Engineer: The target is a MarR family transcriptional regulator from Bacillales, with this sequence: MGAWGTGLYDDDTTCDVRDEFLEYFLAGHTAEEATKAILAEYEEEFSLDEDLEVLSLVYIGLAGIQIKKKCLLDHVRQTTIACIDKGADLELWEEAEKKDYQERKEILLQFKQKLIAYK

The starting design is a 94-residue minibinder: SSIAGSPAYYAFLRIDREVENDDLSDVLFEVMKKMVQDGELYTGEKADKKFAKLDELVAEGKVSAEEAEQTKQYILLLVRLYNEYIAKKKAENQ

Structure prediction before any mutation:
Amino acid sequence: MGAWGTGLYDDDTTCDVRDEFLEYFLAGHTAEEATKAILAEYEEEFSLDEDLEVLSLVYIGLAGIQIKKKCLLDHVRQTTIACIDKGADLELWEEAEKKDYQERKEILLQFKQKLIAYK
Amino acid sequence: SSIAGSPAYYAFLRIDREVENDDLSDVLFEVMKKMVQDGELYTGEKADKKFAKLDELVAEGKVSAEEAEQTKQYILLLVRLYNEYIAKKKAENQ
Repeated sequence: MGAWGTGLYDDDTTCDVRDEFLEYFLAGHTAEEATKAILAEYEEEFSLDEDLEVLSLVYIGLAGIQIKKKCLLDHVRQTTIACIDKGADLELWEEAEKKDYQERKEILLQFKQKLIAYK
Repeated sequence: SSIAGSPAYYAFLRIDREVENDDLSDVLFEVMKKMVQDGELYTGEKADKKFAKLDELVAEGKVSAEEAEQTKQYILLLVRLYNEYIAKKKAENQ
């Protein structure tokens, strides 16, 4: 799993996705171009059918930075909500202490509300 | 990107992770975007405009004076690192 905390950016995957998005965005790419490039990279090795846990983290990383930069794409928003609803990320936390599992679940539910409320 | 791997870029990544307020993060991002777009020294006039924007955010109650001052210091750091990088690049091309 590689997480050092229960927060959205407390793992290498979400942080790498965030850093990659910022690099594309600063170089003048649109959010759509940056997202397409990042997703293409991860989907070469991972699929939503077999690797939903990994791709859930990729979508969380994208959605979080896109909210912060006021450029949340609708398909990123919708897919991230679906990943949270399926609980795919929480499977990585099933062997964690009960307190950490609950904390992660609550953080994801709060994040989901933020995604829903995004204008 | 042309700025990738520069000291200003690495400093920005670290700062952006620590700055949680969206208005402050936006100002910092605008500084970085202008650097990338212009490809020239970042002038004191450009910095003063961002400092004025930060003062405006304090007056509007959107950020604290302490947060705005911290962000001004981040801008000064980014500008110094960037301008040193640009000056070095110009010297190497002569």

How does it sit on the target?

Analyst: The complexes are computed models, so every structure and binding outcome here is a prediction rather than a measurement. The binder uses its first two helices. Its Tyr9, Phe12, Phe29 and Met32 gather around target Leu26, with Tyr9 also reaching target Glu23, and Phe29 reaching target Phe25 and Lys69. Binder Leu13 rests against target Asp19 and Leu22.

Beside this largely nonpolar patch is a charged one. Binder Asp16 forms salt bridges with target Arg18, Lys68 and Lys69, binder Arg17 pairs with target Asp19, and binder Asp26 pairs with target Lys70. Binder Ser25 adds a hydrogen bond to target Lys69.

Engineer: If we swap in A4L+Y82H, does the binder hold onto the target any differently?

Analyst: Yes, it is predicted to hold on better. Binder Ala4, in a loop, only grazes target Glu23, whereas the longer leucine lies against target Leu26 and Ala27. Binder position 82, in helix 4, has no lasting contact as either residue. The added nonpolar contact is a plausible cause, though neither replacement is tested alone. This candidate becomes the working design.

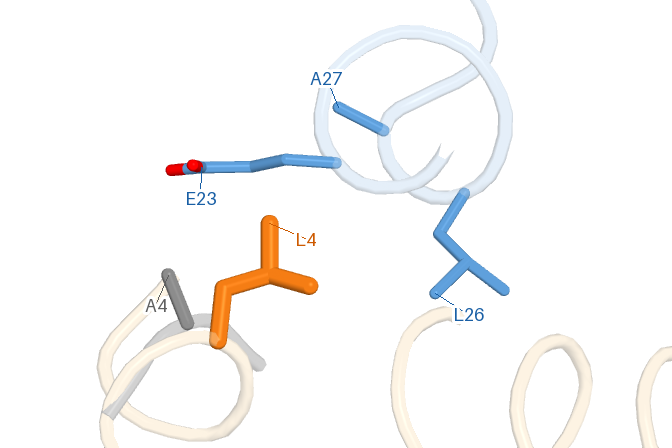
A4L is shown with the old side chain in gray, the new one in orange, and target Glu23, Leu26 and Ala27 in blue. In every panel, a dashed line is a polar contact in that particular model; the text follows the consensus of the predictions, so the two can differ.

Engineer: Could A47V weaken the interaction with the target?

Analyst: Unlikely; predicted binding stays similar. Binder position 47 is in helix 3, and neither alanine nor valine keeps up any contact with the target from there. The replacement is not carried forward.

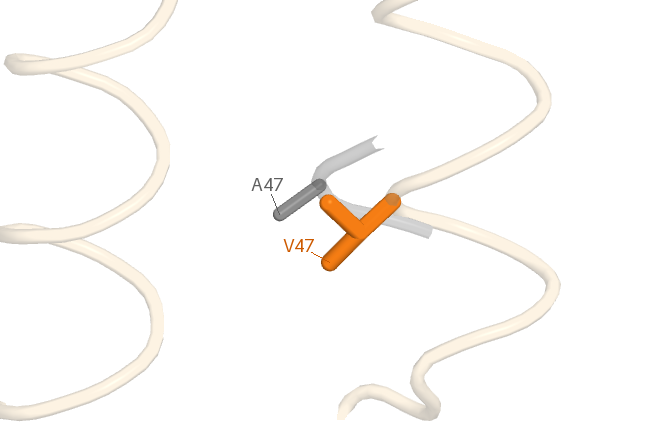
A47V is shown with no target residue near enough to draw.

Engineer: What happens to affinity when F12L+D22N is introduced?

Analyst: Predicted affinity falls sharply, so the pair is dropped. In helix 1, binder Leu12 still meets target Leu26, as the phenylalanine does. In helix 2, binder Asn22 settles against target Lys70, where aspartate only brushes Lys68 and Lys70. Binder Tyr9 gains a hydrogen bond to the backbone of target Asp19, but binder Leu4 leaves target Leu26 and Ala27, and binder Asp16 loses its salt bridge to target Arg18. A smaller side chain at 12 may let the interface shift, but the effects of the two replacements cannot be separated.

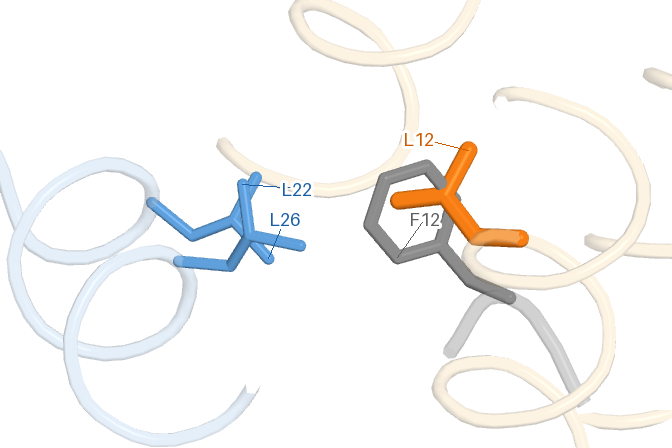
F12L is shown with target Leu22 and Leu26.

Engineer: What is the expected affinity change for L13T?

Analyst: A decrease is expected. Binder Leu13, in helix 1, covers target Asp19 and Leu22, while the shorter, more polar threonine reaches only Asp19. A new hydrogen bond from binder Tyr9 to the backbone of target Asp19 apparently does not repay the lost nonpolar contact. Leu13 stays.

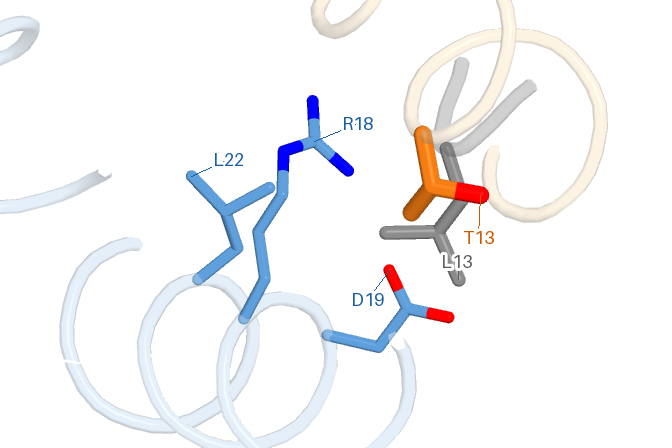
L13T is shown with target Arg18, Asp19 and Leu22.

Engineer: Give a verdict on L4H: tighter, looser, or the same binding?

Analyst: Looser, by prediction. Histidine in the binder's loop leans on target Glu23 and hydrogen-bonds to it, giving up leucine's contacts with target Leu26 and Ala27. This suggests that covering the nonpolar patch is worth more than a polar bond that must compete with water. The working design keeps Leu4.

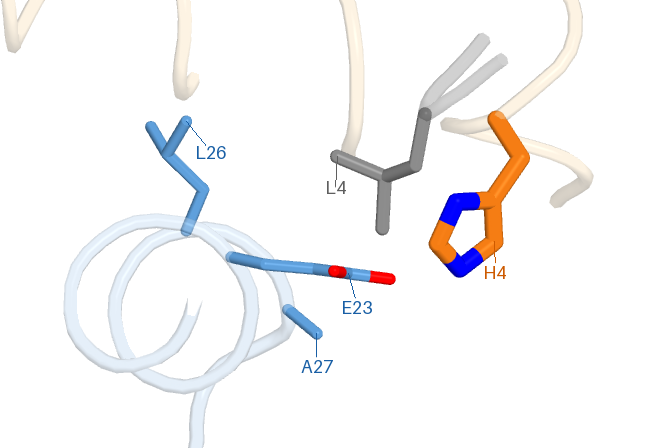
L4H is shown with target Glu23, Leu26 and Ala27.

Engineer: With Y9N+D22W swapped in, does the binder hold on any differently?

Analyst: Yes, it is predicted to lose much of its hold. Beforehand, binder Tyr9 in helix 1 lies against target Leu26, and binder Asp22 skims target Lys68 and Lys70. The candidate cannot be placed reliably on the target, so its new contacts are unknown. Losing the ring at 9, adding a bulky one at 22, or both could be responsible. Neither replacement is kept.

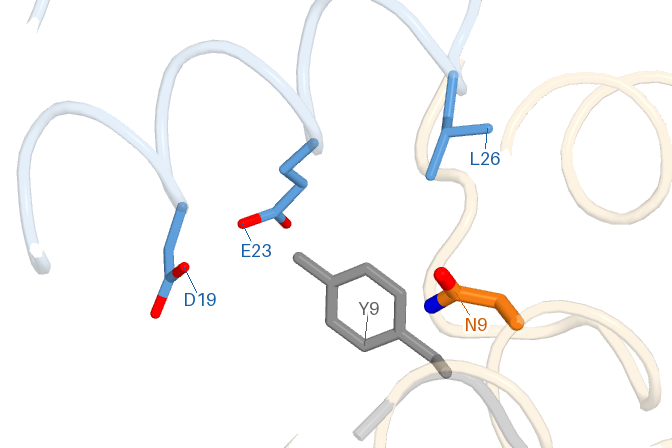
Y9N is shown with the candidate laid onto the earlier design's pose, beside target Asp19, Glu23 and Leu26.

Engineer: Does D16I reduce binding to the target?

Analyst: Yes, it greatly reduces predicted binding. Binder Asp16, in helix 1, pairs with target Arg18, Lys68 and Lys69 and has a backbone hydrogen bond to Lys68. Isoleucine has no charge to offer them and only grazes target Leu22 and Lys68. Nearby, binder Leu13, Arg17 and Ser25 lose their respective contacts with target Leu22, Asp19 and Lys69. Binder Asp26 picks up a salt bridge to target Lys69, seemingly too little to compensate. Asp16 stays.

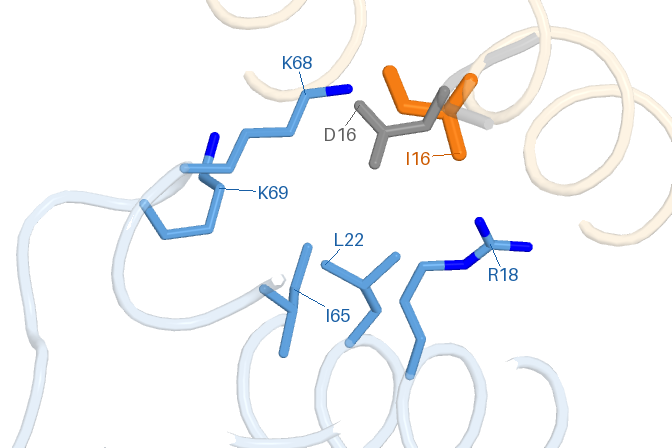
D16I is shown with target Arg18, Leu22, Ile65, Lys68 and Lys69.

Engineer: Could F12V weaken the interaction?

Analyst: Yes, it is predicted to weaken it severely. Binder Phe12 rests on target Leu26, and with valine there is no trustworthy placement from which to read contacts. Valine is much smaller and less favorable in a helix, so it may fail to fill the ring's space. That would fit the earlier candidate carrying F12L, and here the replacement stands alone. Phe12 is retained.

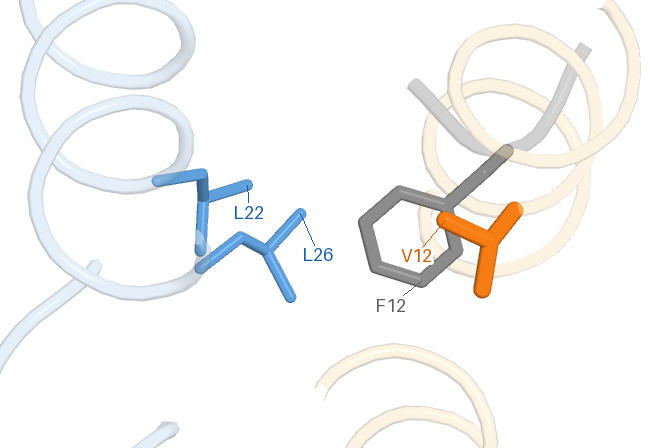
F12V is shown with target Leu22 and Leu26.

Engineer: What happens to affinity with D16L?

Analyst: Computed affinity falls steeply, and the candidate is set aside. Leucine gives up the salt bridges to target Arg18, Lys68 and Lys69 for a glancing contact with target Leu22. Binder Phe12, Leu13 and Arg17 also part from target Leu26, Leu22 and Asp19, respectively, although binder Asp26 again finds target Lys69. Two differently shaped nonpolar residues fare alike, which points to the missing carboxylate.

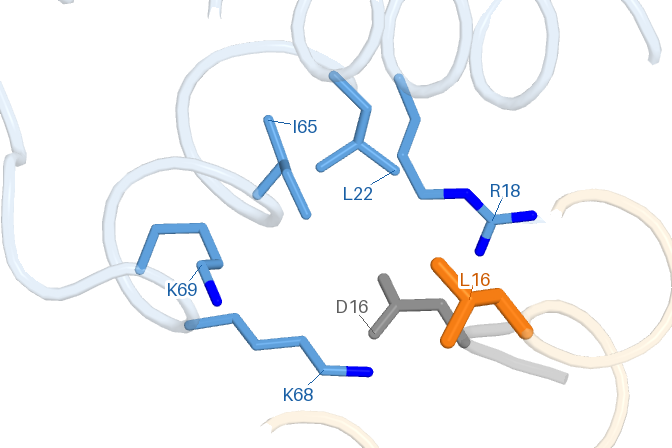
D16L is shown with target Arg18, Leu22, Ile65, Lys68 and Lys69.

Engineer: What affinity change is expected for M32F?

Analyst: A predicted decrease. Binder Met32, in helix 2, touches target Leu26, and so does phenylalanine, so the contacts do not explain the result. A flexible chain may simply fit there better than a rigid ring. Met32 stays.

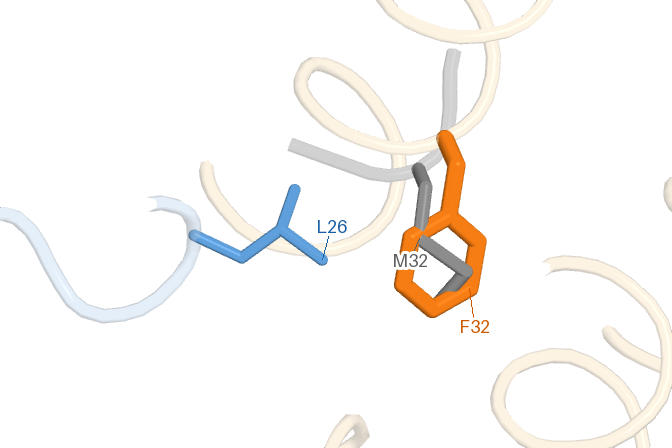
M32F is shown with target Leu26.

Engineer: And Y9F: tighter, looser, or the same?

Analyst: Tighter, as modelled. In the working design, binder Tyr9 lies against target Leu26; phenylalanine keeps that contact and also lies along target Glu23. Only the hydroxyl is removed, which may let the ring sit more snugly against the target helix. Y9F joins the working design.

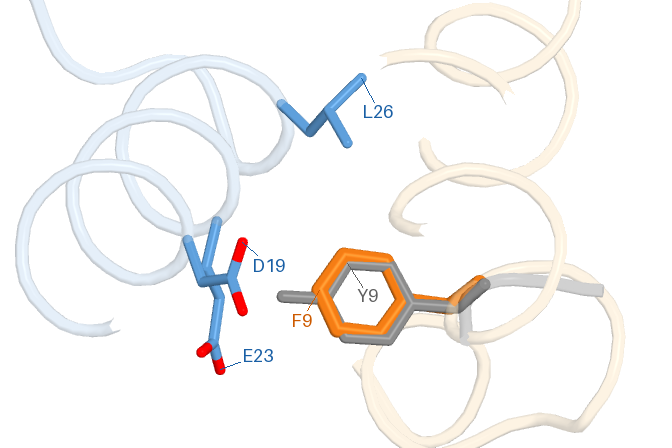
Y9F is shown with target Asp19, Glu23 and Leu26.

Engineer: Does D22V reduce binding?

Analyst: No, it increases predicted binding. Binder Val22 makes only slight contact with target Lys68 and Lys70, just as aspartate does, so its own contacts offer no explanation. Farther along helix 2, however, binder Asp26 gains a salt bridge to target Lys69, and binder Phe29 closes against the same lysine. The benefit may be indirect, through how that helix sits. D22V is carried forward.

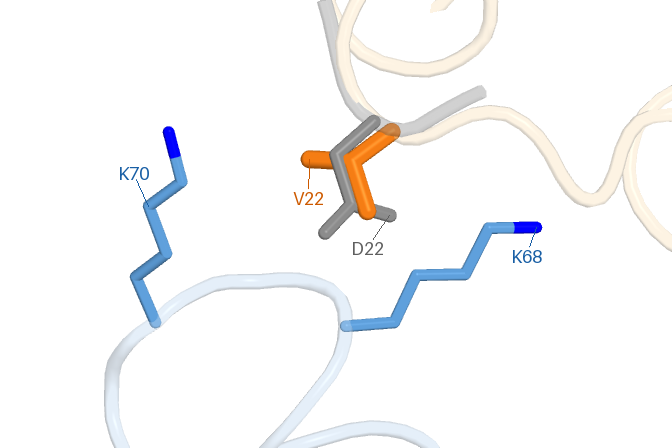
D22V is shown with target Lys68 and Lys70.

Engineer: If we swap in K90R, does the binder hold on any differently?

Analyst: Not really; the predicted hold is about the same. This exchanges one positive side chain for another in binder helix 4, where neither engages the target consistently. The working design keeps Lys90.

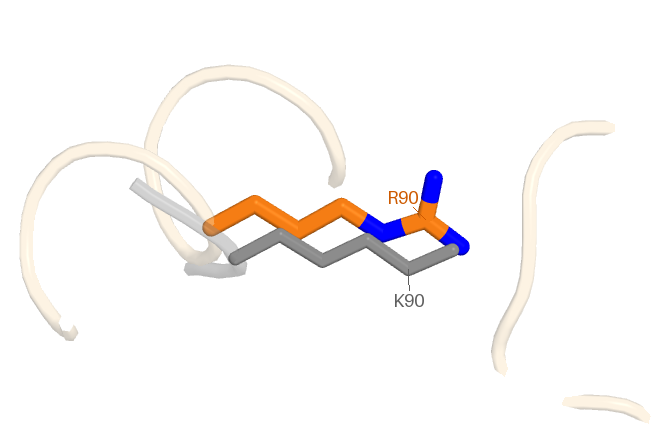
K90R is shown with no target residue near enough to draw.

Engineer: Could F9P+D16N weaken the interaction?

Analyst: Yes, the prediction is a much weaker one, with no dependable binding pose. In the working design, binder Phe9 covers target Glu23 and Leu26, while binder Asp16 makes salt bridges and backbone hydrogen bonds with target Arg18 and Lys68. Proline removes the aromatic ring and may distort helix 1, and asparagine removes the charge. Either could do the damage, and neither is kept.

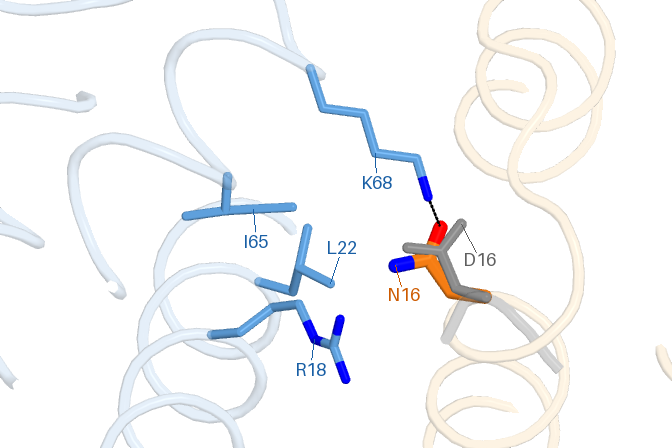
D16N is shown with target Arg18, Leu22, Ile65 and Lys68.

Engineer: What happens to affinity when S25P is introduced?

Analyst: Predicted affinity drops a long way. Binder Ser25 only brushes target Lys68 and Lys69 in the working design, and the candidate's placement is too uncertain to describe. Proline lacks the backbone amide hydrogen that helices rely on, so disruption of helix 2 is a likelier cause than the loss of those light contacts. Ser25 remains.

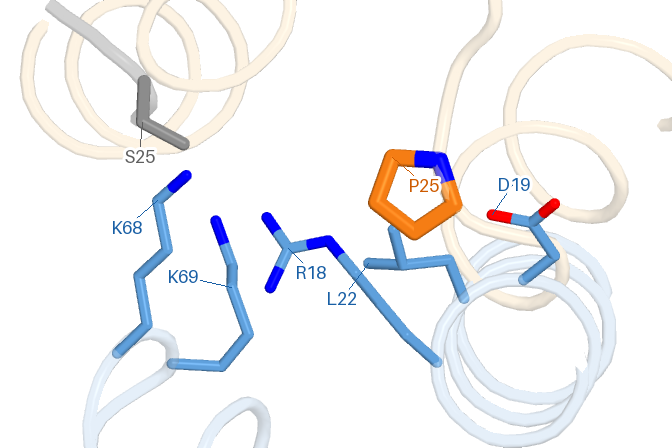
S25P is shown with the candidate laid onto the earlier design's pose, beside target Arg18, Asp19, Leu22, Lys68 and Lys69.

Engineer: What is the expected affinity change for L13F?

Analyst: A large decrease is expected. Phenylalanine keeps leucine's contacts with target Asp19 and Leu22 and adds Glu23. Yet binder Leu4 comes away from target Leu26 and Ala27, and binder Asp26 loses its bridge to target Lys69. The larger ring may wedge the surfaces apart. Together with L13T, this suggests a site sized for leucine, which stays.

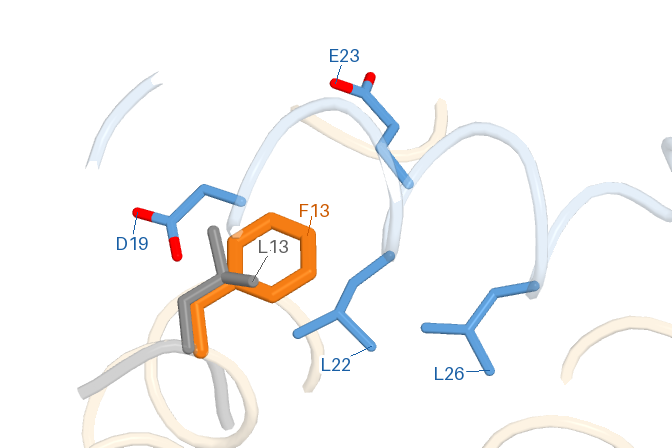
L13F is shown with target Asp19, Leu22, Glu23 and Leu26.

Engineer: Your verdict on D26E: tighter, looser, or the same?

Analyst: About the same, by prediction. Binder Asp26, in helix 2, pairs with target Lys69 and Lys70, while the longer glutamate finds no regular partner. Binder Val22 meanwhile settles against target Lys70. Either that compensates or these salt bridges contribute little, which cautions against crediting them for the D22V result. The working design keeps Asp26.

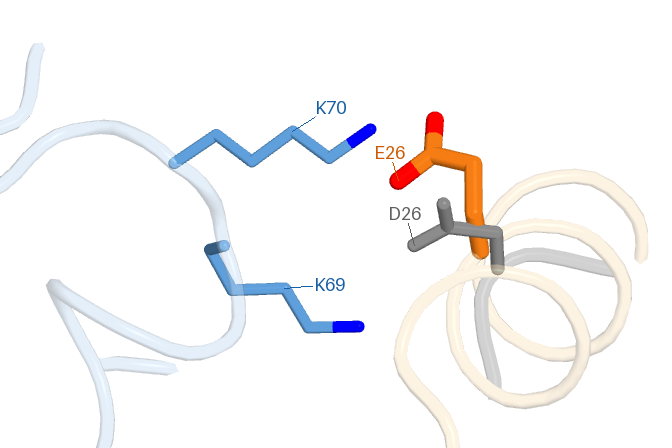
D26E is shown with target Lys69 and Lys70.

Engineer: Does F29A reduce binding?

Analyst: Yes, it reduces modelled binding. From helix 2, binder Phe29 spans target Leu22, Phe25, Leu26 and Lys69, whereas alanine scarcely reaches Leu26 and Lys69. Binder Leu4 also loses target Leu26 and Ala27, and binder Asp26 loses target Lys69. Binder Asp16, Val22 and Lys33 gain contacts with target Lys69, Lys70 and Phe25, respectively, but these apparently cannot replace the ring's broad nonpolar surface. Phe29 stays.

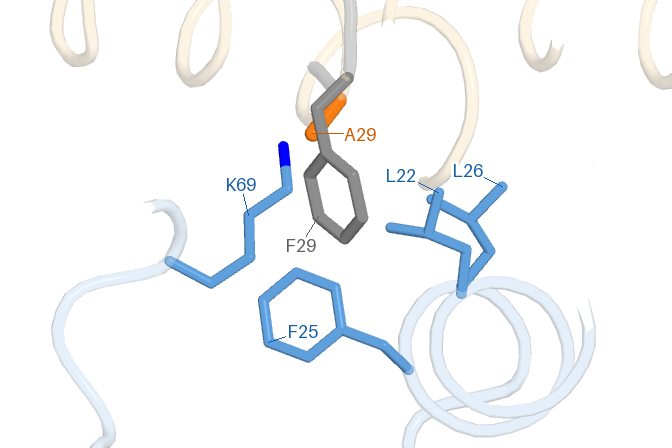
F29A is shown with target Leu22, Phe25, Leu26 and Lys69.

Engineer: Which design comes out best overall?

Analyst: The one carrying A4L+Y9F+D22V+Y82H, which is predicted to bind far better than the start and has a confidently modelled interface. Its sequence is: SSILGSPAFYAFLRIDREVENVDLSDVLFEVMKKMVQDGELYTGEKADKKFAKLDELVAEGKVSAEEAEQTKQYILLLVRLHNEYIAKKKAENQ

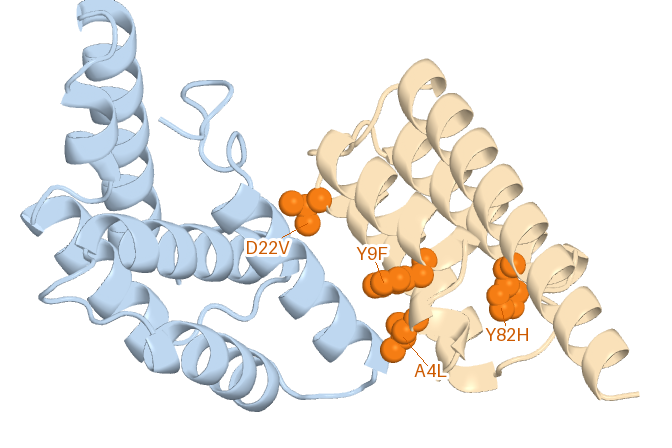
The whole final complex is shown with the target in pale blue, the binder in pale orange, and the side chains that differ from the start as orange spheres.

Engineer: So what does this target want from a binder?

Analyst: The predictions favor a well-fitted nonpolar surface around target Leu26 and Leu22. On the binder, that means leucine at 4, phenylalanine at 9, 12 and 29, leucine at 13 and methionine at 32. Next to that surface, they strongly favor aspartate at binder position 16, facing target Arg18 and Lys68. Binder Arg17 pairs with target Asp19 and touches Cys15, and binder Val19 makes a backbone hydrogen bond to target Lys68, though neither position is varied. Near the target's lysines, binder position 22 does better with valine than aspartate, and 26 accepts either acidic residue.

They disfavor nonpolar replacements for binder Asp16, smaller side chains at 12 or 29, histidine at 4, threonine at 13 and proline within the contacting helices. Extra bulk is no sure gain either, since phenylalanine lowers predicted affinity at both 13 and 32. Conservative replacements away from the interface, at binder positions 47 and 90, make little predicted difference.